A methionine flanked by two tyrosines sat on a strand of our target site, with a helix nearby. The target was an ACT domain-containing protein from Bacteroidales.

Here is its sequence: MLIKQLSIFLENKKGRFTEVAKILGEAGVNMSAFTVAENSDFGILRLIVSDTEKAISVLREKLYAVSVADVVCLHCPNQPGALAKAMDIITSAGIFIEYMYAFSQGDAANVIIRPDDVNKCAEVLKANKLELIAASDLYKL

And the starting minibinder, 82 residues long: GVEEKIAEIYRLIEELKAKPGVRVKYRFYKEDGSSFFEFSAIYEKTGRRAELWAKLSTKGEPSEAMLDFVIAMLQVVLKLVQ

Folding the sequences together gives this model.
């Protein structure tokens, strides 16, 4: 199941993530997952939100550069080797992982994966009985 | 136990840092009663840039489950950068 992810270009200044969170919160948009990529002079905030179109609108009104991509979310409970199995399945199918990021709380992790072929990635993971999280499940809580 | 898993994490990070063309940043810290591990790696393979990032947390001290996931993630990253 594919999930919409936002990418927001950030200047490397303190407080930019907090500003984005404030903008989205005032618009009634919840953030379910995020990461900041900071291996350059700039940061890229990647996030999954409860209302993608509204998030795009309000952030662009504040002059943020925003893009959208499809990603998959793999649920990794306390099963040793689940992540390695997923990566083997993806790479054996000839799919390149452009990026991935993980977040966890307690005993489980969710891994967001941006492959070069999201539909094929979702298909091979599902065919191998790996658990994919729908966007609606990420917004529950 | 926990100490051995933390040592393995640092060993895996040093192995990653030794790979040519791989850039790694990481941070273990505690904040507001929780423990955090942040990690990022950027590398190129076959002329294509790839990026991995993680922010993992648990309440209190690092749990063995959190550390096991960090180890698994680092092992995957090492395989991907080859």
């Amino acid at each position: 199941m594919l999930i919409k992810q936002l990418s927001i270009f950030l200047e490397n200044k303190k407080g930019r993530f907090t500003e984005v969170a404030k903008i989205l919160g005032e618009a009634g948009v919840n953030m379910s997952a995020f990461t900041v990529a900071e291996n350059s002079d700039f940061g890229i905030l990647r996030l999954i939100v409860s209302d993608t179109e509204k998030a795009i609108s309000v952030l662009r009104e504040k002059l943020y550069a925003v893009s959208v991509a499809d990603v998959v979310c793999l649920h990794c409970p306390n099963q040793p080797g689940a992540l390695a199995k997923a990566m083997d399945i993806i790479t054996s199918a000839g799919i390149f992982i452009e990026y991935m990021y993980a977040f966890s709380q307690g005993d489980a992790a969710n891994v967001i994966i941006r492959p070069d072929d999201v539909n094929k990635c979702a298909e091979v993971l599902k065919a191998n009985k790996l658990e994919l999280i729908a966007a609606s499940d990420l917004y529950k809580l | 136990g926990v100490e051995e898993k933390i040592a393995e994490i640092y060993r895996l990070i040093e192995e990653l840092k030794a790979k040519p063309g791989v850039r790694v940043k990481y941070r273990f810290y505690k904040e507001d009663g929780s423990s955090f591990f942040e990690f990022s790696a950027i590398y190129e393979k076959t002329g294509r840039r790839a990026e991995l990032w993680a922010k993992l947390s648990t309440k209190g001290e690092p749990s063995e489950a959190m550390l096991d996931f960090v180890i698994a993630m680092l092992q995957v990253v090492l395989k991907l950068v080859q």

Every structure and binding outcome here was predicted by computer, not measured. All mutations were in the binder, and the starting design served as the current lead.

The first design carried valine in place of Ala54, on the third strand, and aspartate in place of Phe69, on the second helix. It ranked lower. Neither it nor the start could be placed reliably on the target, so contacts offered no explanation.

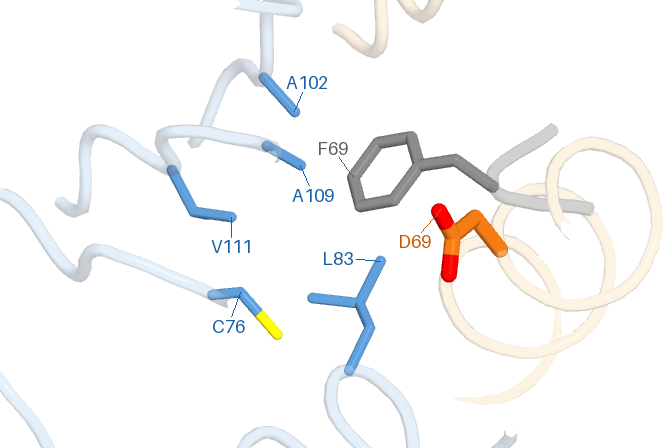
Aspartate in place of Phe69 near target Leu83 and Val111, with the old side chain gray, the new one orange and target residues blue. Each close-up shows one of several predicted models, with close polar atoms joined by dashes; the text goes by what most predictions agree on, which may be fewer bonds.

Next came tyrosine in place of Ala41 and asparagine in place of Ile42, both on the second strand, with phenylalanine in place of Ala54. Predicted affinity fell. The binder's position remained uncertain, as did the cause.

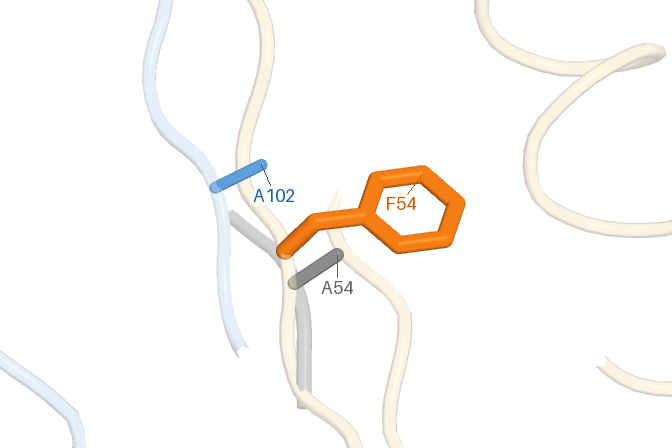
Phenylalanine in place of Ala54, with target Ala102.

With phenylalanine in place of both Ile42 and Ala50, and histidine in place of Lys55, predicted affinity rose sharply. The binder now had a defined position. On its third strand, Phe50 rested against target Ile97 and Met100, and His55 made a backbone hydrogen bond with target Ala102. Phe42 found no consistent partner. A large ring covering hydrophobic side chains plausibly helped, though no mutation was tested alone. All three were carried forward in the current lead.

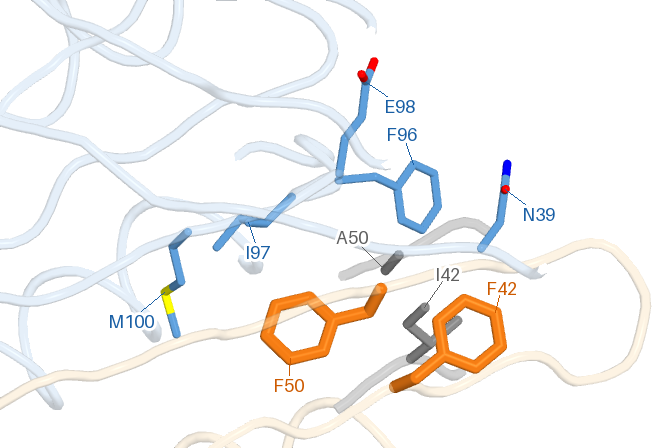
Phenylalanine in place of Ala50 and Ile42, with target Phe96, Ile97 and Met100.

Tyrosine in place of Glu51, with asparagine in place of Ala65 on the second helix, came out far behind in the prediction. Glu51 had formed a salt bridge with target Arg46 and backbone hydrogen bonds with target Glu98 and Met100, while Ala65 had only grazed the target. The placement became uncertain, perhaps because tyrosine could not supply the negative charge.

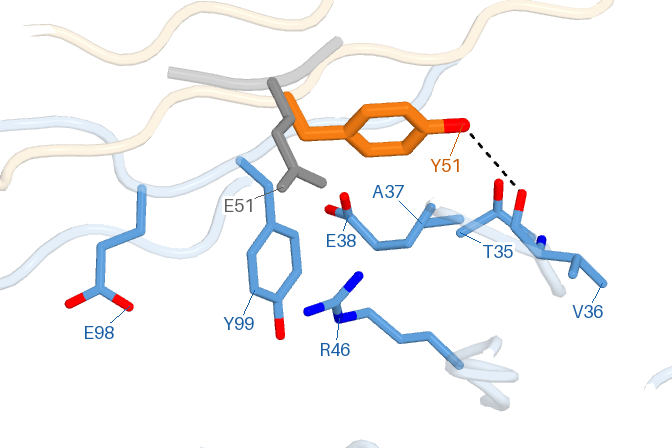
Tyrosine in place of Glu51, with target Arg46, Glu98 and Tyr99.

Another design put serine in place of Phe50 and asparagine in place of Thr58. It ranked far lower. Ser50 hydrogen-bonded to the backbone of target Ile97, but the ring's hydrophobic contacts were gone, and position 58 had no lasting contact either way. That loss apparently outweighed gains elsewhere, including a salt bridge from binder Arg48 to target Asp116.

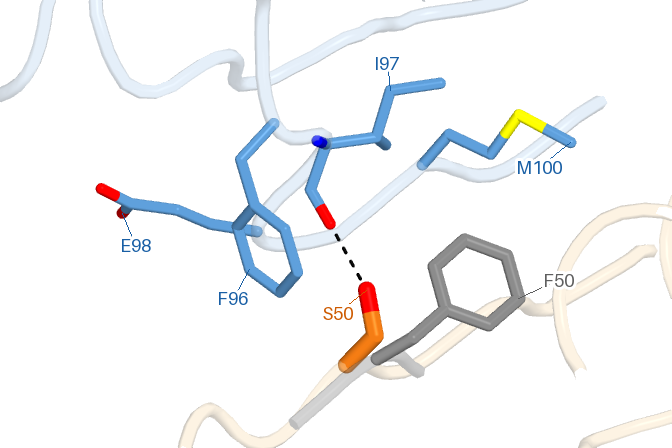
Serine in place of Phe50, with target Ile97 and Met100.

Leucine in place of Glu51, glutamine in place of His55 and valine in place of Leu80 were together strongly disfavored by the calculation. No dependable arrangement emerged. Leu80, on the second helix, had only brushed target Met87, Thr91 and Met100, so the missing charge opposite target Arg46 was again a suspect.

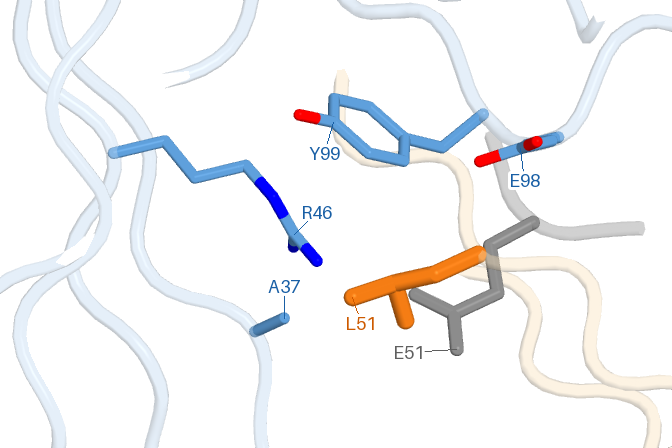
Leucine in place of Glu51, with target Arg46 and Tyr99.

With alanine in place of Val76 and phenylalanine in place of Leu80, predicted affinity fell. Phe80 settled against target Met87, Thr91 and Ile97. But where Val76 had covered Leu83, Ala84 and Met87 on the target helix, alanine reached only Ala84, and binder Phe69 also lost target Leu83. Thinner packing between the helices probably cost more than the ring added.

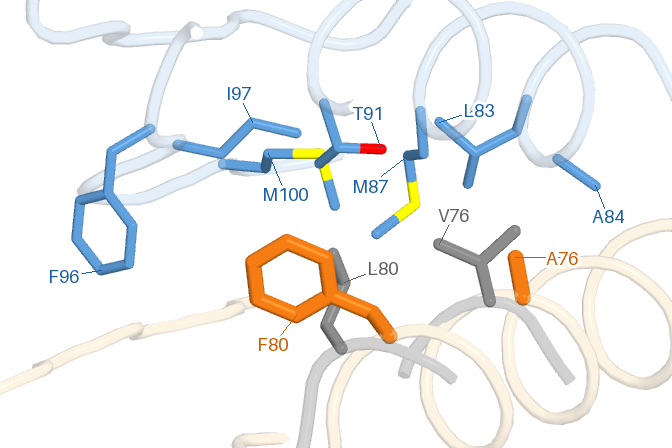
Phenylalanine in place of Leu80 and alanine in place of Val76, with target Leu83, Ala84, Met87 and Thr91.

Then came threonine in place of Glu51, methionine in place of Ala54 and tyrosine in place of Ala65. This design ranked much lower. Met54 leaned on target Ala102, and Tyr65 hydrogen-bonded to the target backbone from Cys76 to Asn78. Thr51 kept the backbone pairing but not the salt bridge. The binder also shifted, pulling its Leu56 and Ser57 away from target Ala102, Phe103 and Ser104. The new contacts seemingly could not repay those losses.

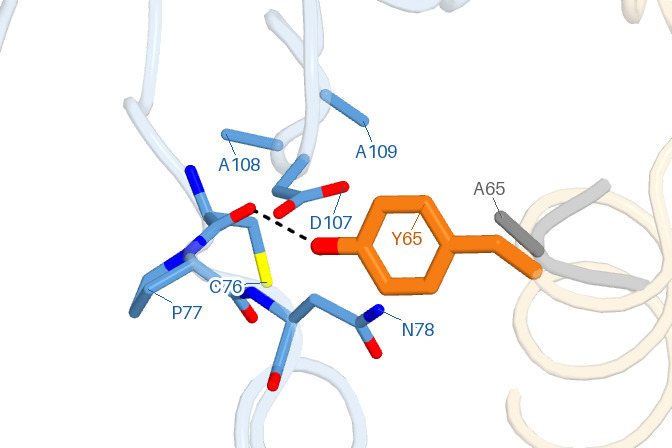
Tyrosine in place of Ala65 near target Cys76, Pro77 and Asn78, with the old binder laid onto the new pose.

Valine in place of Phe50, tryptophan in place of Ala54 and tyrosine in place of Phe69 came out far behind in the prediction. Phe69 had nestled among target Cys76, Leu83, Ala102, Ala109 and Val111, a nonpolar patch where a hydroxyl might be costly to bury. With no trustworthy placement, however, the smaller residue at 50 or the bulkier one at 54 could equally have been responsible.

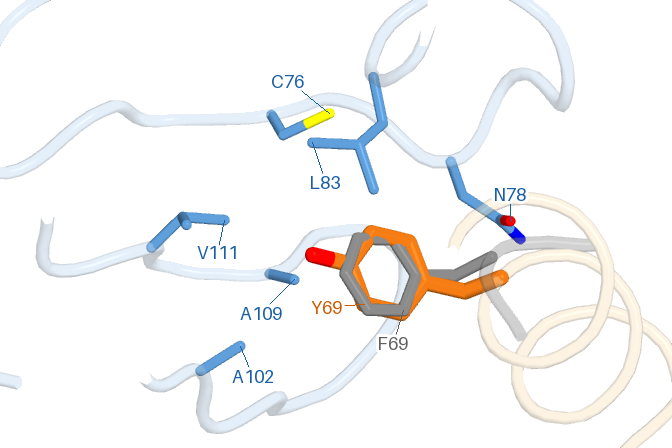
Tyrosine in place of Phe69, with target Cys76, Leu83 and Val111.

The next design had isoleucine in place of Trp53, methionine in place of Leu56 and tyrosine in place of Ala72. Predicted affinity fell steeply. Position 53 kept its backbone bonds but traded target Thr35 and Tyr101 for Ala37. Met56 touched target Phe103 and Ser104 but left Ala102, and Tyr72 met target Pro80. Losing the aromatic contact with target Tyr101 may have mattered.

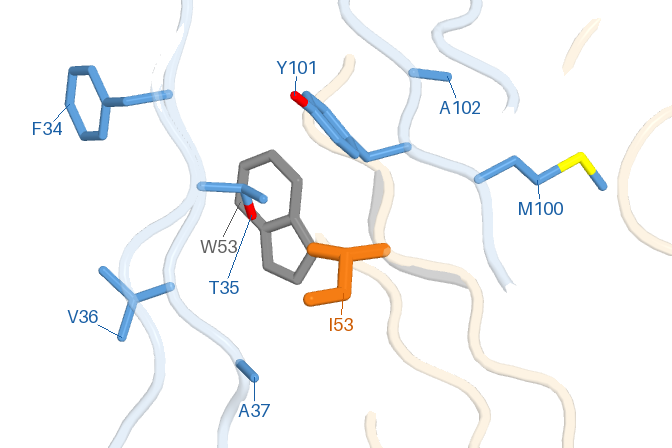
Isoleucine in place of Trp53, with target Thr35, Ala37 and Tyr101.

Arginine in place of Phe50, with tryptophan in place of Glu51, ranked far lower. The complex was left unresolved, plausibly because the ring over target Ile97 and Met100 and the charge facing target Arg46 disappeared together.

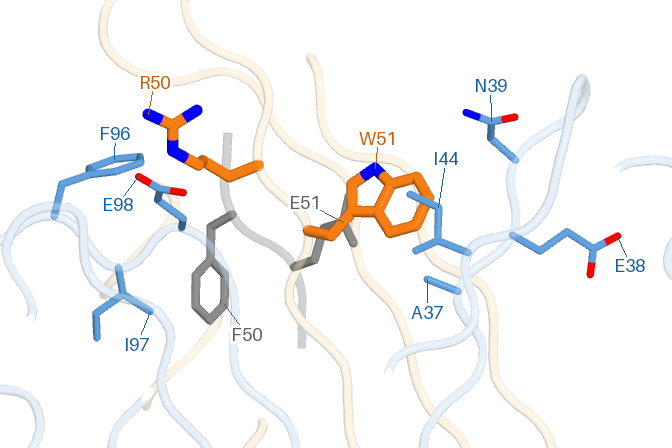
Tryptophan in place of Glu51 and arginine in place of Phe50, with target Ala37, Phe96 and Ile97.

Proline in place of Trp53, with phenylalanine in place of Met73, was heavily disfavored by the calculation. Trp53 had paired with the backbone of target Met100 and Ala102, whereas Met73 had only skimmed target Leu83. Proline lacks the amide hydrogen for such pairing, a likely reason that no clear binding mode remained.

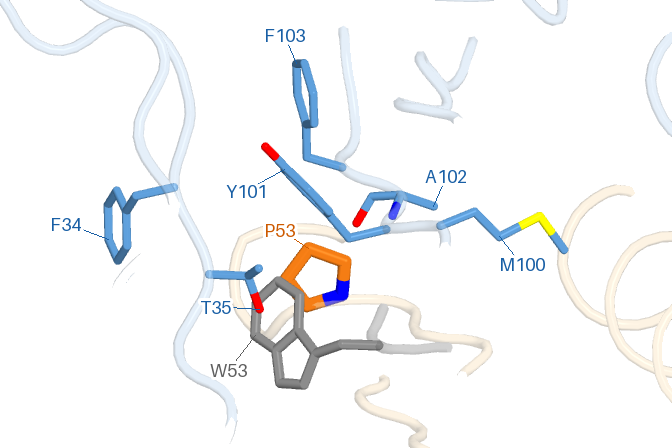
Proline in place of Trp53, laid onto the earlier pose beside target Met100, Tyr101 and Ala102.

With leucine in place of Arg48 and threonine in place of Ser57, predicted affinity fell sharply. Toward opposite ends of the third strand, Arg48 had lain against target Phe96 and Ser57 had made a backbone hydrogen bond with target Ser104. The variant's position was too uncertain to reveal which change mattered.

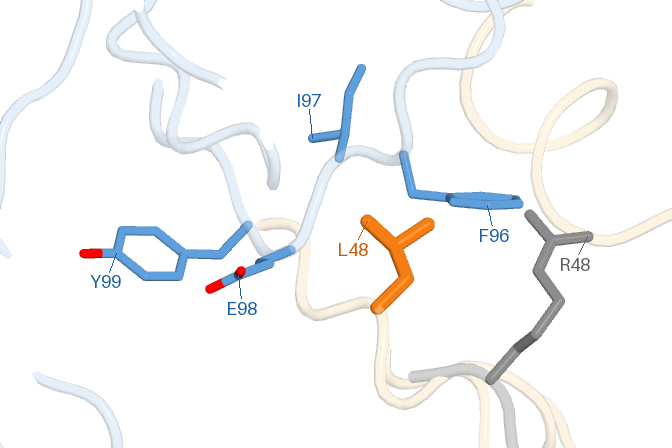
Leucine in place of Arg48, laid onto the earlier pose beside target Phe96 and Glu98.

Phenylalanine in place of His55 and arginine in place of Ser57 gave a design that ranked much lower. Both positions kept their backbone hydrogen bonds, to target Ala102 and Ser104 respectively, so the contacts did not explain the drop.

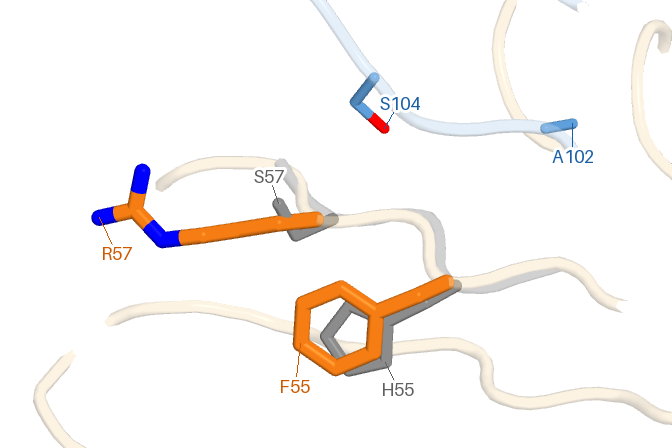
Phenylalanine in place of His55 and arginine in place of Ser57, with target Ala102 and Ser104.

Histidine in place of Trp53, with tyrosine in place of Leu80, came out ahead in the prediction. His53 kept the backbone pairing and a ring against target Tyr101, while exchanging target Thr35 for Ala37. Tyr80 pressed against target Met87 and Thr91 and hydrogen-bonded to the backbone of target Ile97, and binder Met73 closed in on target Leu83. Tyrosine's ring and hydroxyl seemed suited to a nonpolar surface beside exposed backbone, though either mutation could have produced the gain. Both joined the current lead.

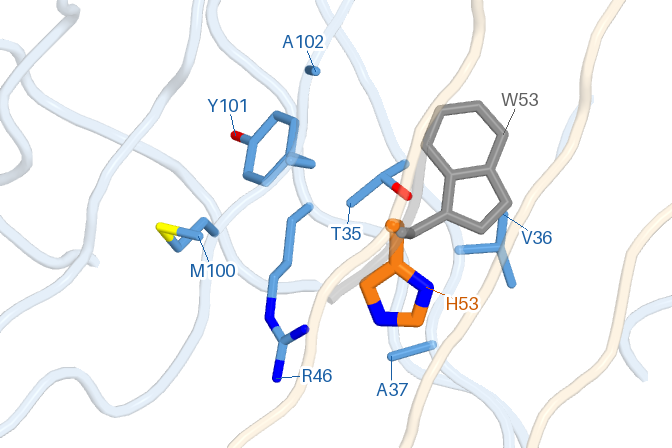
Histidine in place of Trp53, with target Thr35, Ala37 and Tyr101.

Asparagine in place of Phe50, with isoleucine in place of Leu56, ranked far below that lead. The binder could no longer be placed with confidence. A polar amide was probably poor cover for target Ile97 and Met100, and isoleucine's branching may have disturbed the fit against target Ala102 and Phe103.

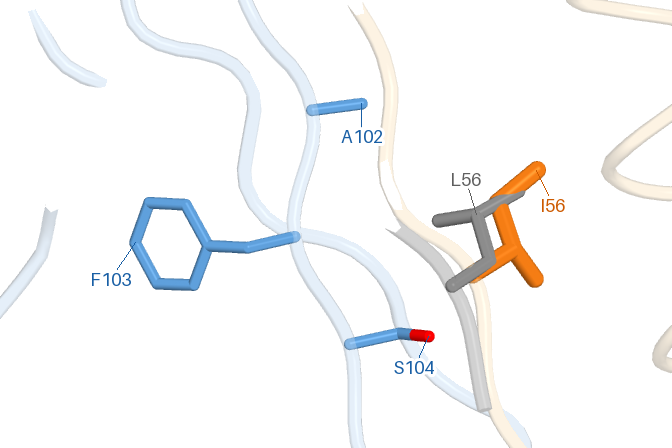
Isoleucine in place of Leu56, laid onto the earlier pose beside target Ala102 and Phe103.

Another design combined aspartate in place of Tyr43, valine in place of Leu52 and serine in place of Thr58. Predicted affinity fell a long way, and no reliable complex emerged. Only Leu52 had held a steady contact, with target Met100. Valine may have been too short, or losing Tyr43 may have unsettled the binder's own fold.

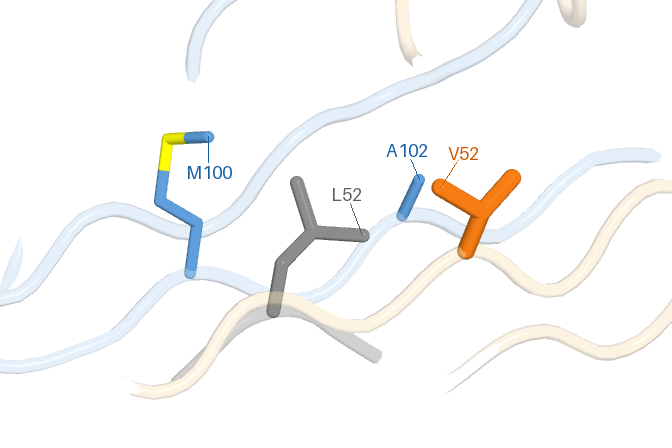
Valine in place of Leu52, laid onto the earlier pose beside target Met100 and Ala102.

The best design overall therefore carried Phe42, Phe50, His53, His55 and Tyr80, and it ranked far above the start.

Here is its sequence: GVEEKIAEIYRLIEELKAKPGVRVKYRFYKEDGSSFFEFSAFYEKTGRRFELHAHLSTKGEPSEAMLDFVIAMLQVVLKYVQ

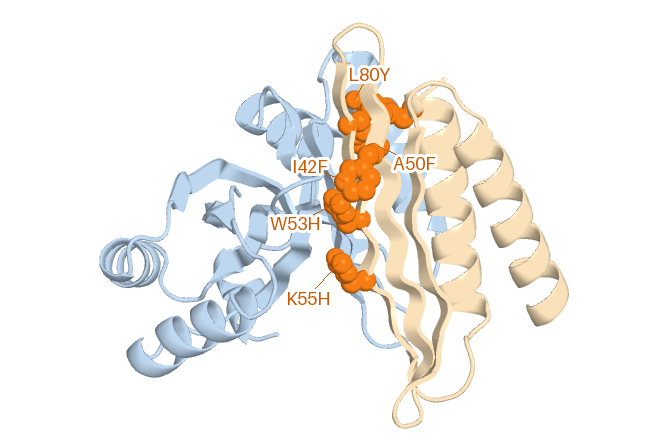
The final complex, with the target pale blue, the binder pale orange and side chains that differ from the start as orange spheres.

So what did this target want? The predictions favored a binder strand hydrogen-bonded along target Glu98 to Ser104. On that strand, they favored hydrophobic Phe50 and Leu52 over target Met100, acidic Glu51 opposite target Arg46, a ring at 53 against target Tyr101, His55 hydrogen-bonded to target Thr35, and Leu56 beside target Phe103. On the binder helix, the preferred design set nonpolar Phe69, Met73 and Val76 around target Leu83, Lys79 opposite target Asp88, and Tyr80 between target Met87 and the Ile97 backbone.

The predictions disfavored designs with a small or polar residue at binder position 50, no acid at 51, proline at 53, added polarity at 69 or alanine at 76. Because mutations always came in combination, each of these preferences remained an inference.